Fitting a helical minibinder to an HTH crp-type domain-containing protein

The site on this HTH crp-type domain-containing protein posed a problem of mixed chemistry: a binder had to cover aliphatic, aromatic and methionine side chains while accommodating the polar groups among them. Burying nonpolar surface generally pays, but taking water from a polar group is costly unless a new partner replaces it. All structures and binding effects here were model predictions, and experiments might show otherwise.

Target sequence: MQVTDIEERDANFHKMWLGHVLESLDMIGNQKIRVAMFIMNNVNSDNEFIMTYRIIAEKTGISLQTVSETMKALQESDFIKKIRNGYYRINPDVMFKGGKNKRMEILIRYREGE

Starting binder sequence: QSPLDYALKLLKKVLGSEDDIDIKIFAASYKFLRAINAGDEKKAEKAFKELKRLVKEAIKQEKEKQQ

In silico complex, binder last:
Amino acid sequence: MQVTDIEERDANFHKMWLGHVLESLDMIGNQKIRVAMFIMNNVNSDNEFIMTYRIIAEKTGISLQTVSETMKALQESDFIKKIRNGYYRINPDVMFKGGKNKRMEILIRYREGE
Amino acid sequence: QSPLDYALKLLKKVLGSEDDIDIKIFAASYKFLRAINAGDEKKAEKAFKELKRLVKEAIKQEKEKQQ
Repeated sequence: MQVTDIEERDANFHKMWLGHVLESLDMIGNQKIRVAMFIMNNVNSDNEFIMTYRIIAEKTGISLQTVSETMKALQESDFIKKIRNGYYRINPDVMFKGGKNKRMEILIRYREGE
Repeated sequence: QSPLDYALKLLKKVLGSEDDIDIKIFAASYKFLRAINAGDEKKAEKAFKELKRLVKEAIKQEKEKQQ
């Protein structure tokens, strides 16, 4: 539990801080933006977002109907693609962390719906 | 075109407005996440300070609507 443990978790602490700030917007902000930011904050290193609409609603406090409408709109805009229920991929042209070769691999999977 | 600009382009199709305080909040959040992923703590702190300022402004604007 030394400096090394703290450094390895610094990025996760800042993402948790972002989550808390975004929660304060829940009462007054555009909930569609909140859903989009929640997704971006919870994507893994393969640009996968693995969560059902019901769990998204539970974690954000946003109604299931608004979550569903927003997810459909995000898919229609090509912000994300649905692989299957509860399993989505974020467009790597929107966001990707990693090397060029990995990004190209993910982009191919994205365009093929995998 | 930068990944942020592209992300905003797609998000505008969802929201319908670029001048919205919500668009600015998304941009600051995006910059924060990018800085964190790059390990650039100074850029992350700057983006987070901007985000907090924008959130306070959004809260103020929402209270004015309720009057």

The binder had 67 residues and three helices. Helix 1 lay against target residues including L74, F79 and V94, helix 2 ran across the target's I33, M37, M40 and L18, and helix 3 met the target's W17 and V21. Each step made one mutation in the best binder so far, called the reference, and was judged against it.

The first step, L51Y in helix 3, made predicted binding much weaker. Leucine had rested against the target's V21, and the tyrosine variant could not be placed reliably. A larger, rigid ring ending in a hydroxyl may not have fitted the space that leucine occupied. The starting design remained the reference.

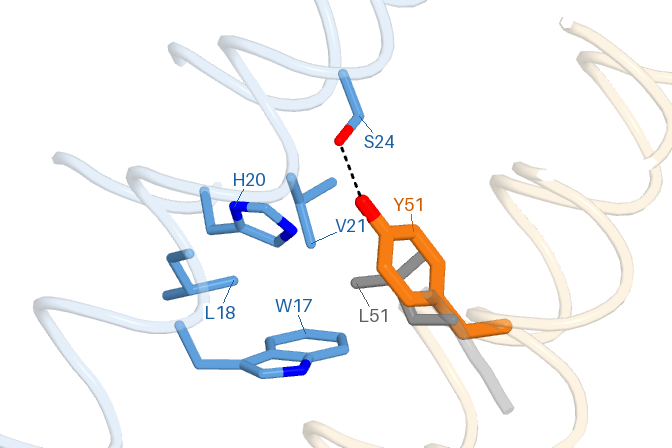
L51Y near target residues W17, V21 and S24, with the old side chain in gray, the new one in orange and the target's residues in blue. Here and below, any dashes link polar atoms that lie close in one sampled model; only those that persist from model to model count as bonds in the text.

V14I in helix 1 caused a large predicted loss. Valine had sat among the target's K32, A73 and L74. No trustworthy arrangement emerged for the variant, but since isoleucine adds only one carbon and is also nonpolar, crowding was a likelier cause than a chemical mismatch.

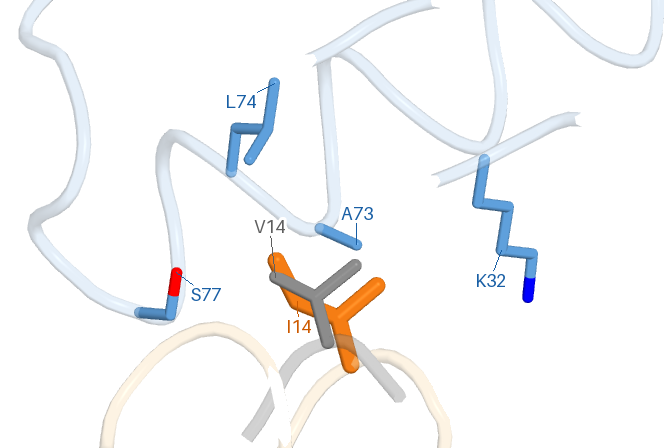
V14I with target residues K32, A73, L74 and S77.

With L10S, also in helix 1, predicted affinity fell. Leucine had lain against the ring of the target's F79, which a short, polar serine would cover poorly. That explanation remained an inference, because the variant's position on the target was uncertain.

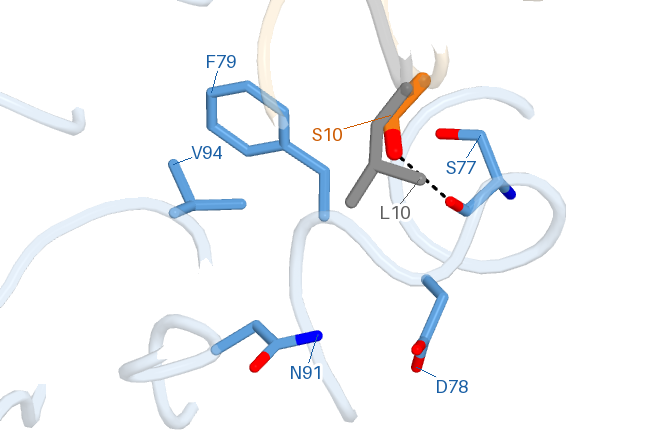
L10S beside target residues S77, D78 and F79.

Next door, L11R was strongly disfavored by the calculation. This leucine had also touched the target's F79, and the arginine variant gave no dependable model of the complex. Bringing a charge into nonpolar surroundings probably cost hydration that nothing repaid.

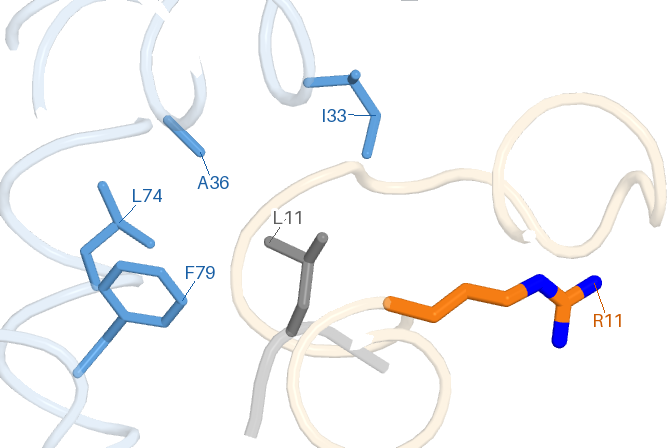
L11R, laid onto the reference pose, with target residues I33, A36, L74 and F79.

V14A was predicted to stabilize the complex and became the reference. Alanine gave up valine's contact with the target's K32 but kept A73 and L74. Elsewhere, hydrogen bonds formed from the binder's L10 backbone to target S77 and from binder E18 to target N30, and binder F26 reached target A36. Binder D22 and Y30 lost their packing against target I33 and M40, respectively. Taken with V14I, this suggested a tight spot where a smaller side chain let the helix settle more comfortably.

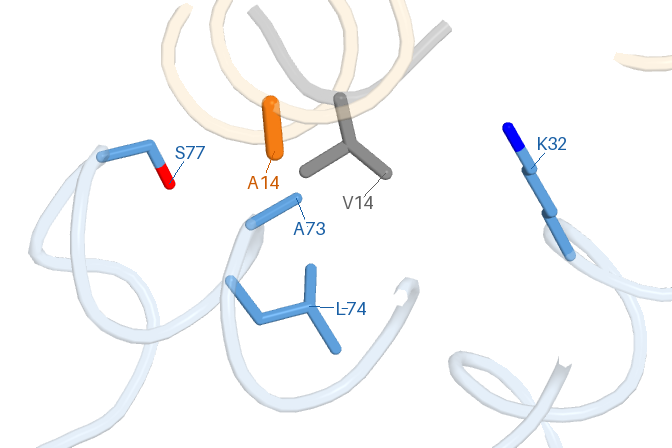
V14A with target residues K32, A73, L74 and S77.

On that background, A7G in helix 1 lowered predicted affinity sharply. The alanine methyl had touched the target's V94, and the glycine variant had no reliable placement. Glycine both removes that methyl and makes the backbone more flexible, so lost packing, a less stable helix or both could have been responsible.

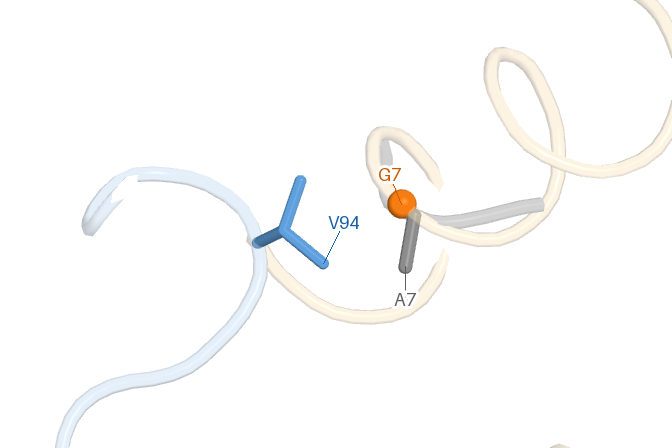
A7G beside target residue V94.

V55I in helix 3 left predicted binding about the same. Valine had contacted the target's L25, whereas isoleucine met S24, M27 and I28, and several helix 2 contacts shifted too. One nonpolar arrangement seemed to substitute for another of similar value, and valine was retained.

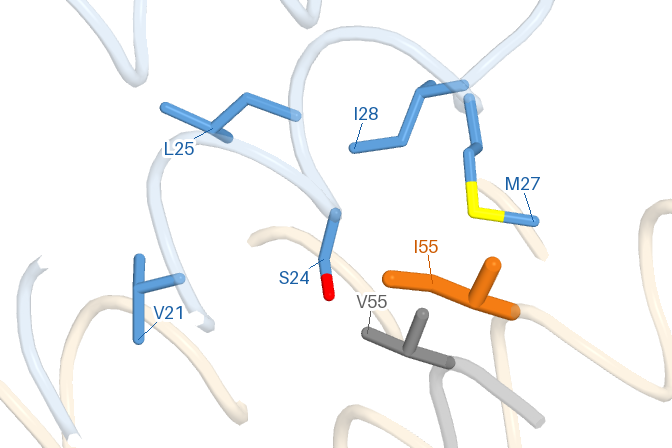
V55I among target residues S24, L25, M27 and I28.

F48K in helix 3 brought a predicted gain and joined V14A in the reference. Phenylalanine had touched the target's W17 and V21, while lysine kept only W17. The hydrogen bond from binder D22 moved to the backbone of target N30, and binder F26 and F32 gained target I33 and W17, respectively. Binder A7 parted from target V94, and binder I25 from target M37. Lysine can lay its methylene groups along a tryptophan while its charge stays in water, which may have suited this position, though the distant adjustments could also have contributed.

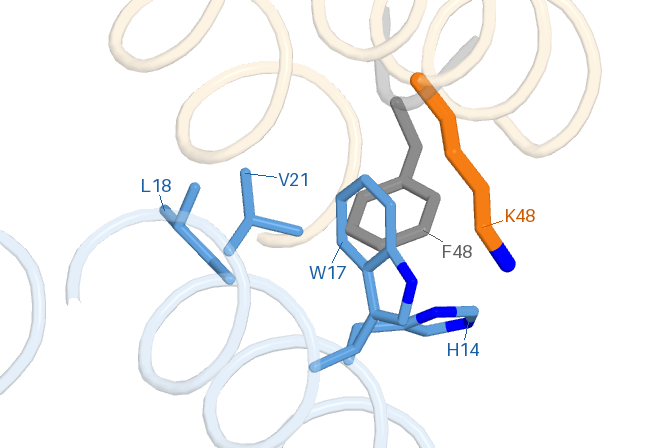
F48K with target residues H14, W17, L18 and V21.

E62K, near the end of helix 3, was neutral in the calculation and was not kept. Glutamate had leaned on the target's I28, and lysine instead formed a hydrogen bond to the backbone of target M27. Binder A7 also regained target V94. The new bond may merely have replaced one to water.

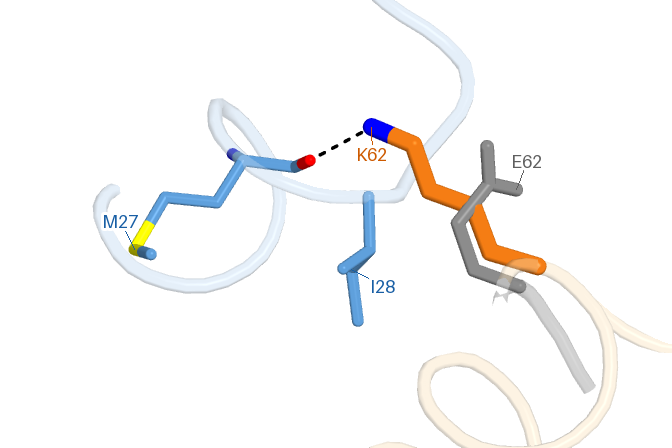
E62K beside target residues M27 and I28.

Predicted affinity held about level with E62L. Leucine only grazed the target's M27, in place of glutamate's contact with I28. It apparently buried too little surface to profit from being nonpolar, and glutamate stayed.

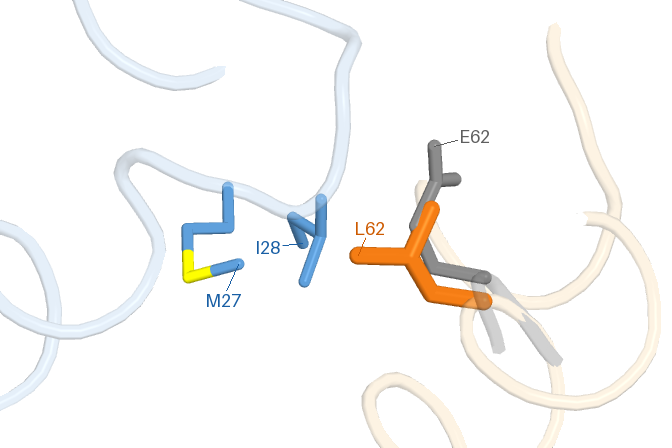
E62L beside target residues M27 and I28.

K13R in helix 1 made no clear difference to predicted binding. Arginine preserved lysine's contact with the target's S77 and added a hydrogen bond to its backbone. The cost of dehydrating and ordering a long side chain may have offset that bond, and the reference kept lysine.

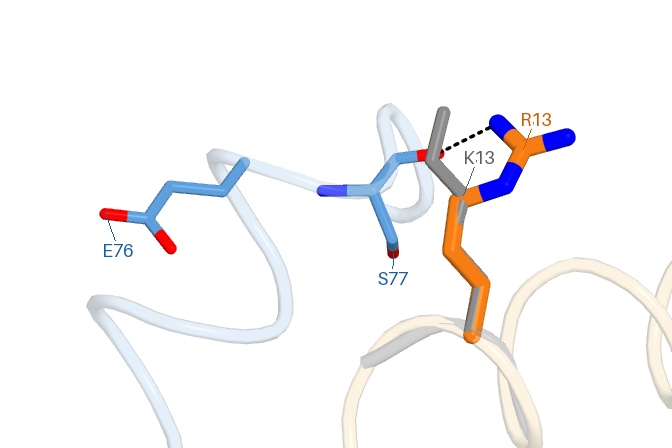
K13R near target residues E76 and S77.

Predicted affinity rose with E18P, in the loop between helices 1 and 2, and it was carried forward with V14A+F48K. Glutamate's hydrogen bond to the target's N30 gave way to proline packing against target I33. Binder F26 gained target M40, while binder Y30 lost its packing against target V94. Proline offers a small nonpolar ring and restricts the backbone, so it may have both covered the isoleucine and steadied the loop.

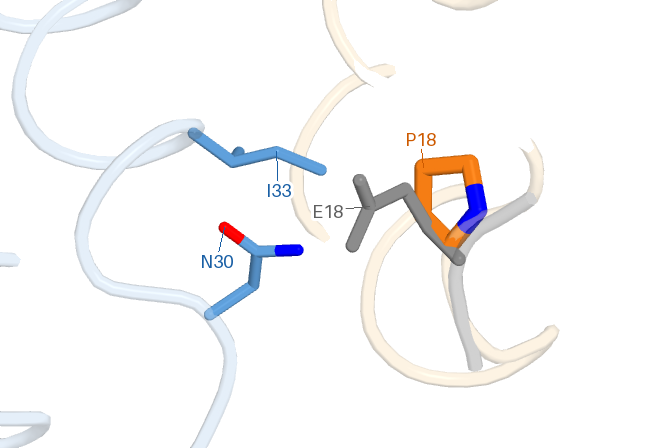
E18P with target residues N30 and I33.

E62K, tried on this new reference, gave neither a predicted gain nor a loss. Lysine hydrogen-bonded to the backbone of the target's M27 and this time also kept the contact with I28. Acidic, basic and nonpolar residues had now fared alike here, suggesting that the position contributed little. The mutation was set aside.

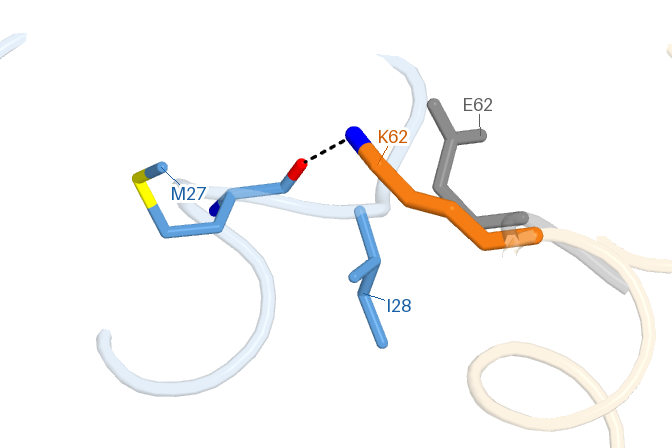
E62K with target residues M27 and I28.

R34N in helix 2 left the predicted stability of the complex essentially unchanged. Arginine had only brushed the target's M95, whereas asparagine rested against it, and binder S29 picked up target L18. These additions apparently counted for little, and arginine remained.

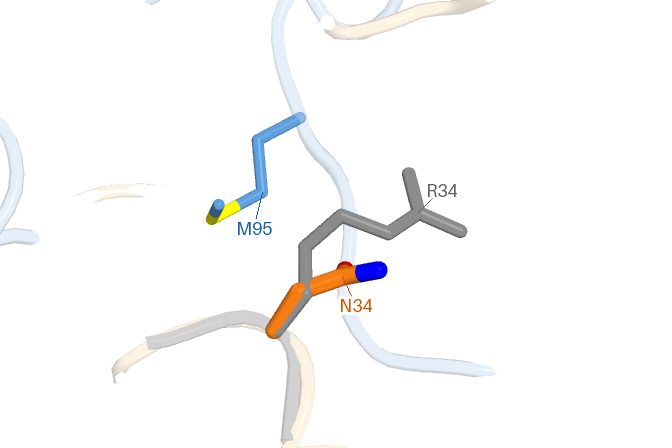
R34N beside target residue M95.

The calculation was indifferent to K52E in helix 3, so it was not adopted. Both lysine and glutamate lay against the target's W17. Tolerance of a charge reversal suggested that this contact used the carbon portion of the side chain more than its charged tip.

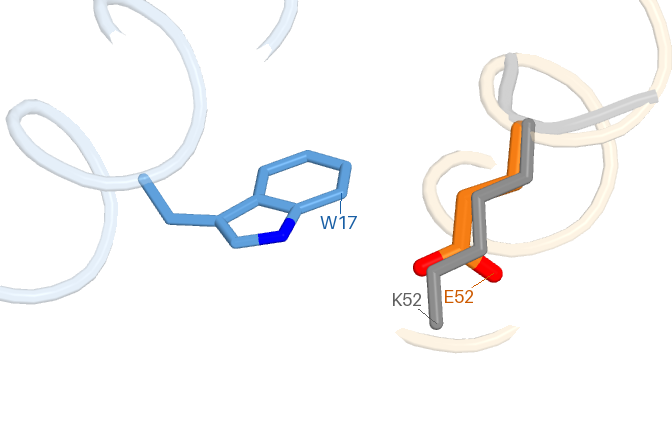
K52E beside target residue W17.

F26V in helix 2 was predicted to destabilize the complex greatly. The phenyl ring had spanned the target's I33, M37, M40 and F79, but valine reached only I33 and M37. Binder L11 also lost target I33, binder S29 lost target M37, and binder D22 lost its hydrogen bond to the target's N30 backbone. Valine was probably too short to fill this hydrophobic patch, and the surrounding interface appeared to loosen as a result.

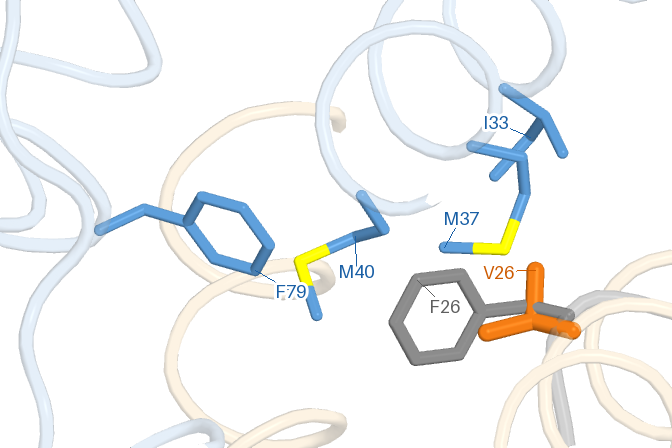
F26V among target residues I33, M37, M40 and F79.

Predicted binding was far weaker with L10N. Leucine had covered the target's F79 while its backbone bonded to target S77, whereas asparagine made only glancing contact with S77, D78 and F79. Binder Y6 gained target V94, and binder S29 traded target M37 for L18. As with serine, a polar side chain seemed a poor partner for the aromatic ring, and leucine was kept.

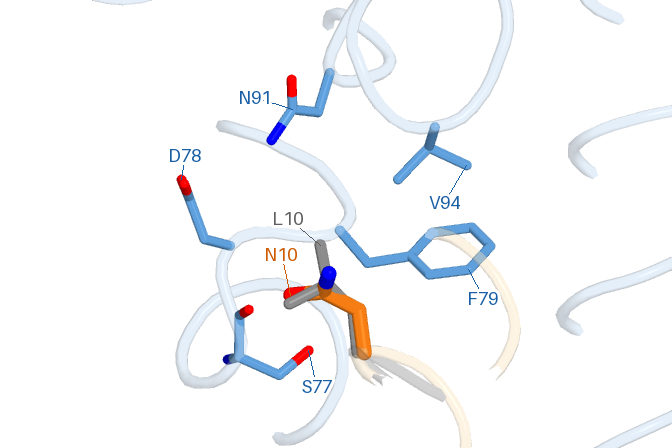
L10N beside target residues S77, D78 and F79.

E41Q in helix 3 had no appreciable effect on predicted affinity and was not retained. Glutamate and glutamine each scarcely reached the target's H14, so removing the charge probably disturbed little.

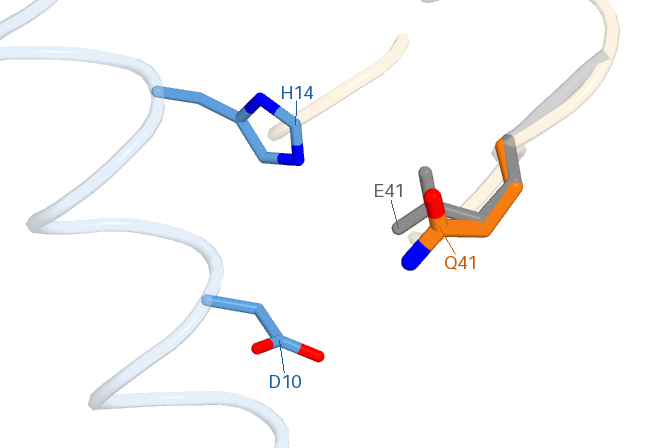
E41Q near target residues D10 and H14.

With I36L in helix 2, predicted binding stayed much as it was. Isoleucine had touched the target's A11 and H14. Leucine kept only H14, while binder L33 gained target K15. The two isomers seemed to serve about equally, and the reference stood.

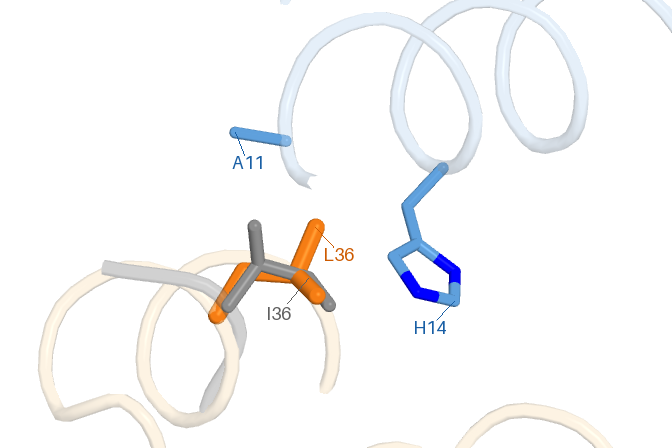
I36L with target residues A11 and H14.

The best design of the series was therefore V14A+F48K+E18P. Its predicted binding was much stronger than that of the start, and its interface was modelled with confidence.

Final binder sequence: QSPLDYALKLLKKALGSPDDIDIKIFAASYKFLRAINAGDEKKAEKAKKELKRLVKEAIKQEKEKQQ

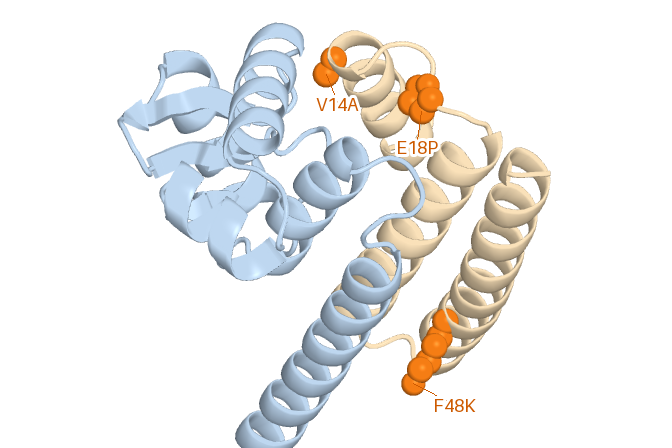
The whole final complex, with the target in pale blue, the binder in pale orange and the side chains of V14A+F48K+E18P as orange spheres.

For this target, the predictions favored a closely fitted nonpolar center: a large aromatic at binder position 26 against the target's I33, M37, M40 and F79, and leucines at binder positions 10 and 11 against that same F79. Around it, they preferred a small alanine at 14 facing target A73 and L74, alanine over glycine at 7, proline at 18 beside target I33, lysine over phenylalanine at 48 along target W17, and leucine over tyrosine at 51 against target V21. The binder's D22 and Y30 supplied hydrogen bonds to the target backbone, and its F32 and L33 added broad packing, although no mutation tested them.

Binder positions 13, 34, 36, 41, 52, 55 and 62 tolerated the substitutions tried, and extra hydrogen bonds at 13 and 62 brought no predicted gain. The changes to avoid, according to the predictions, were polar or charged side chains at 10 and 11, added bulk at 14 and 51, glycine at 7, and a short side chain in place of the ring at 26.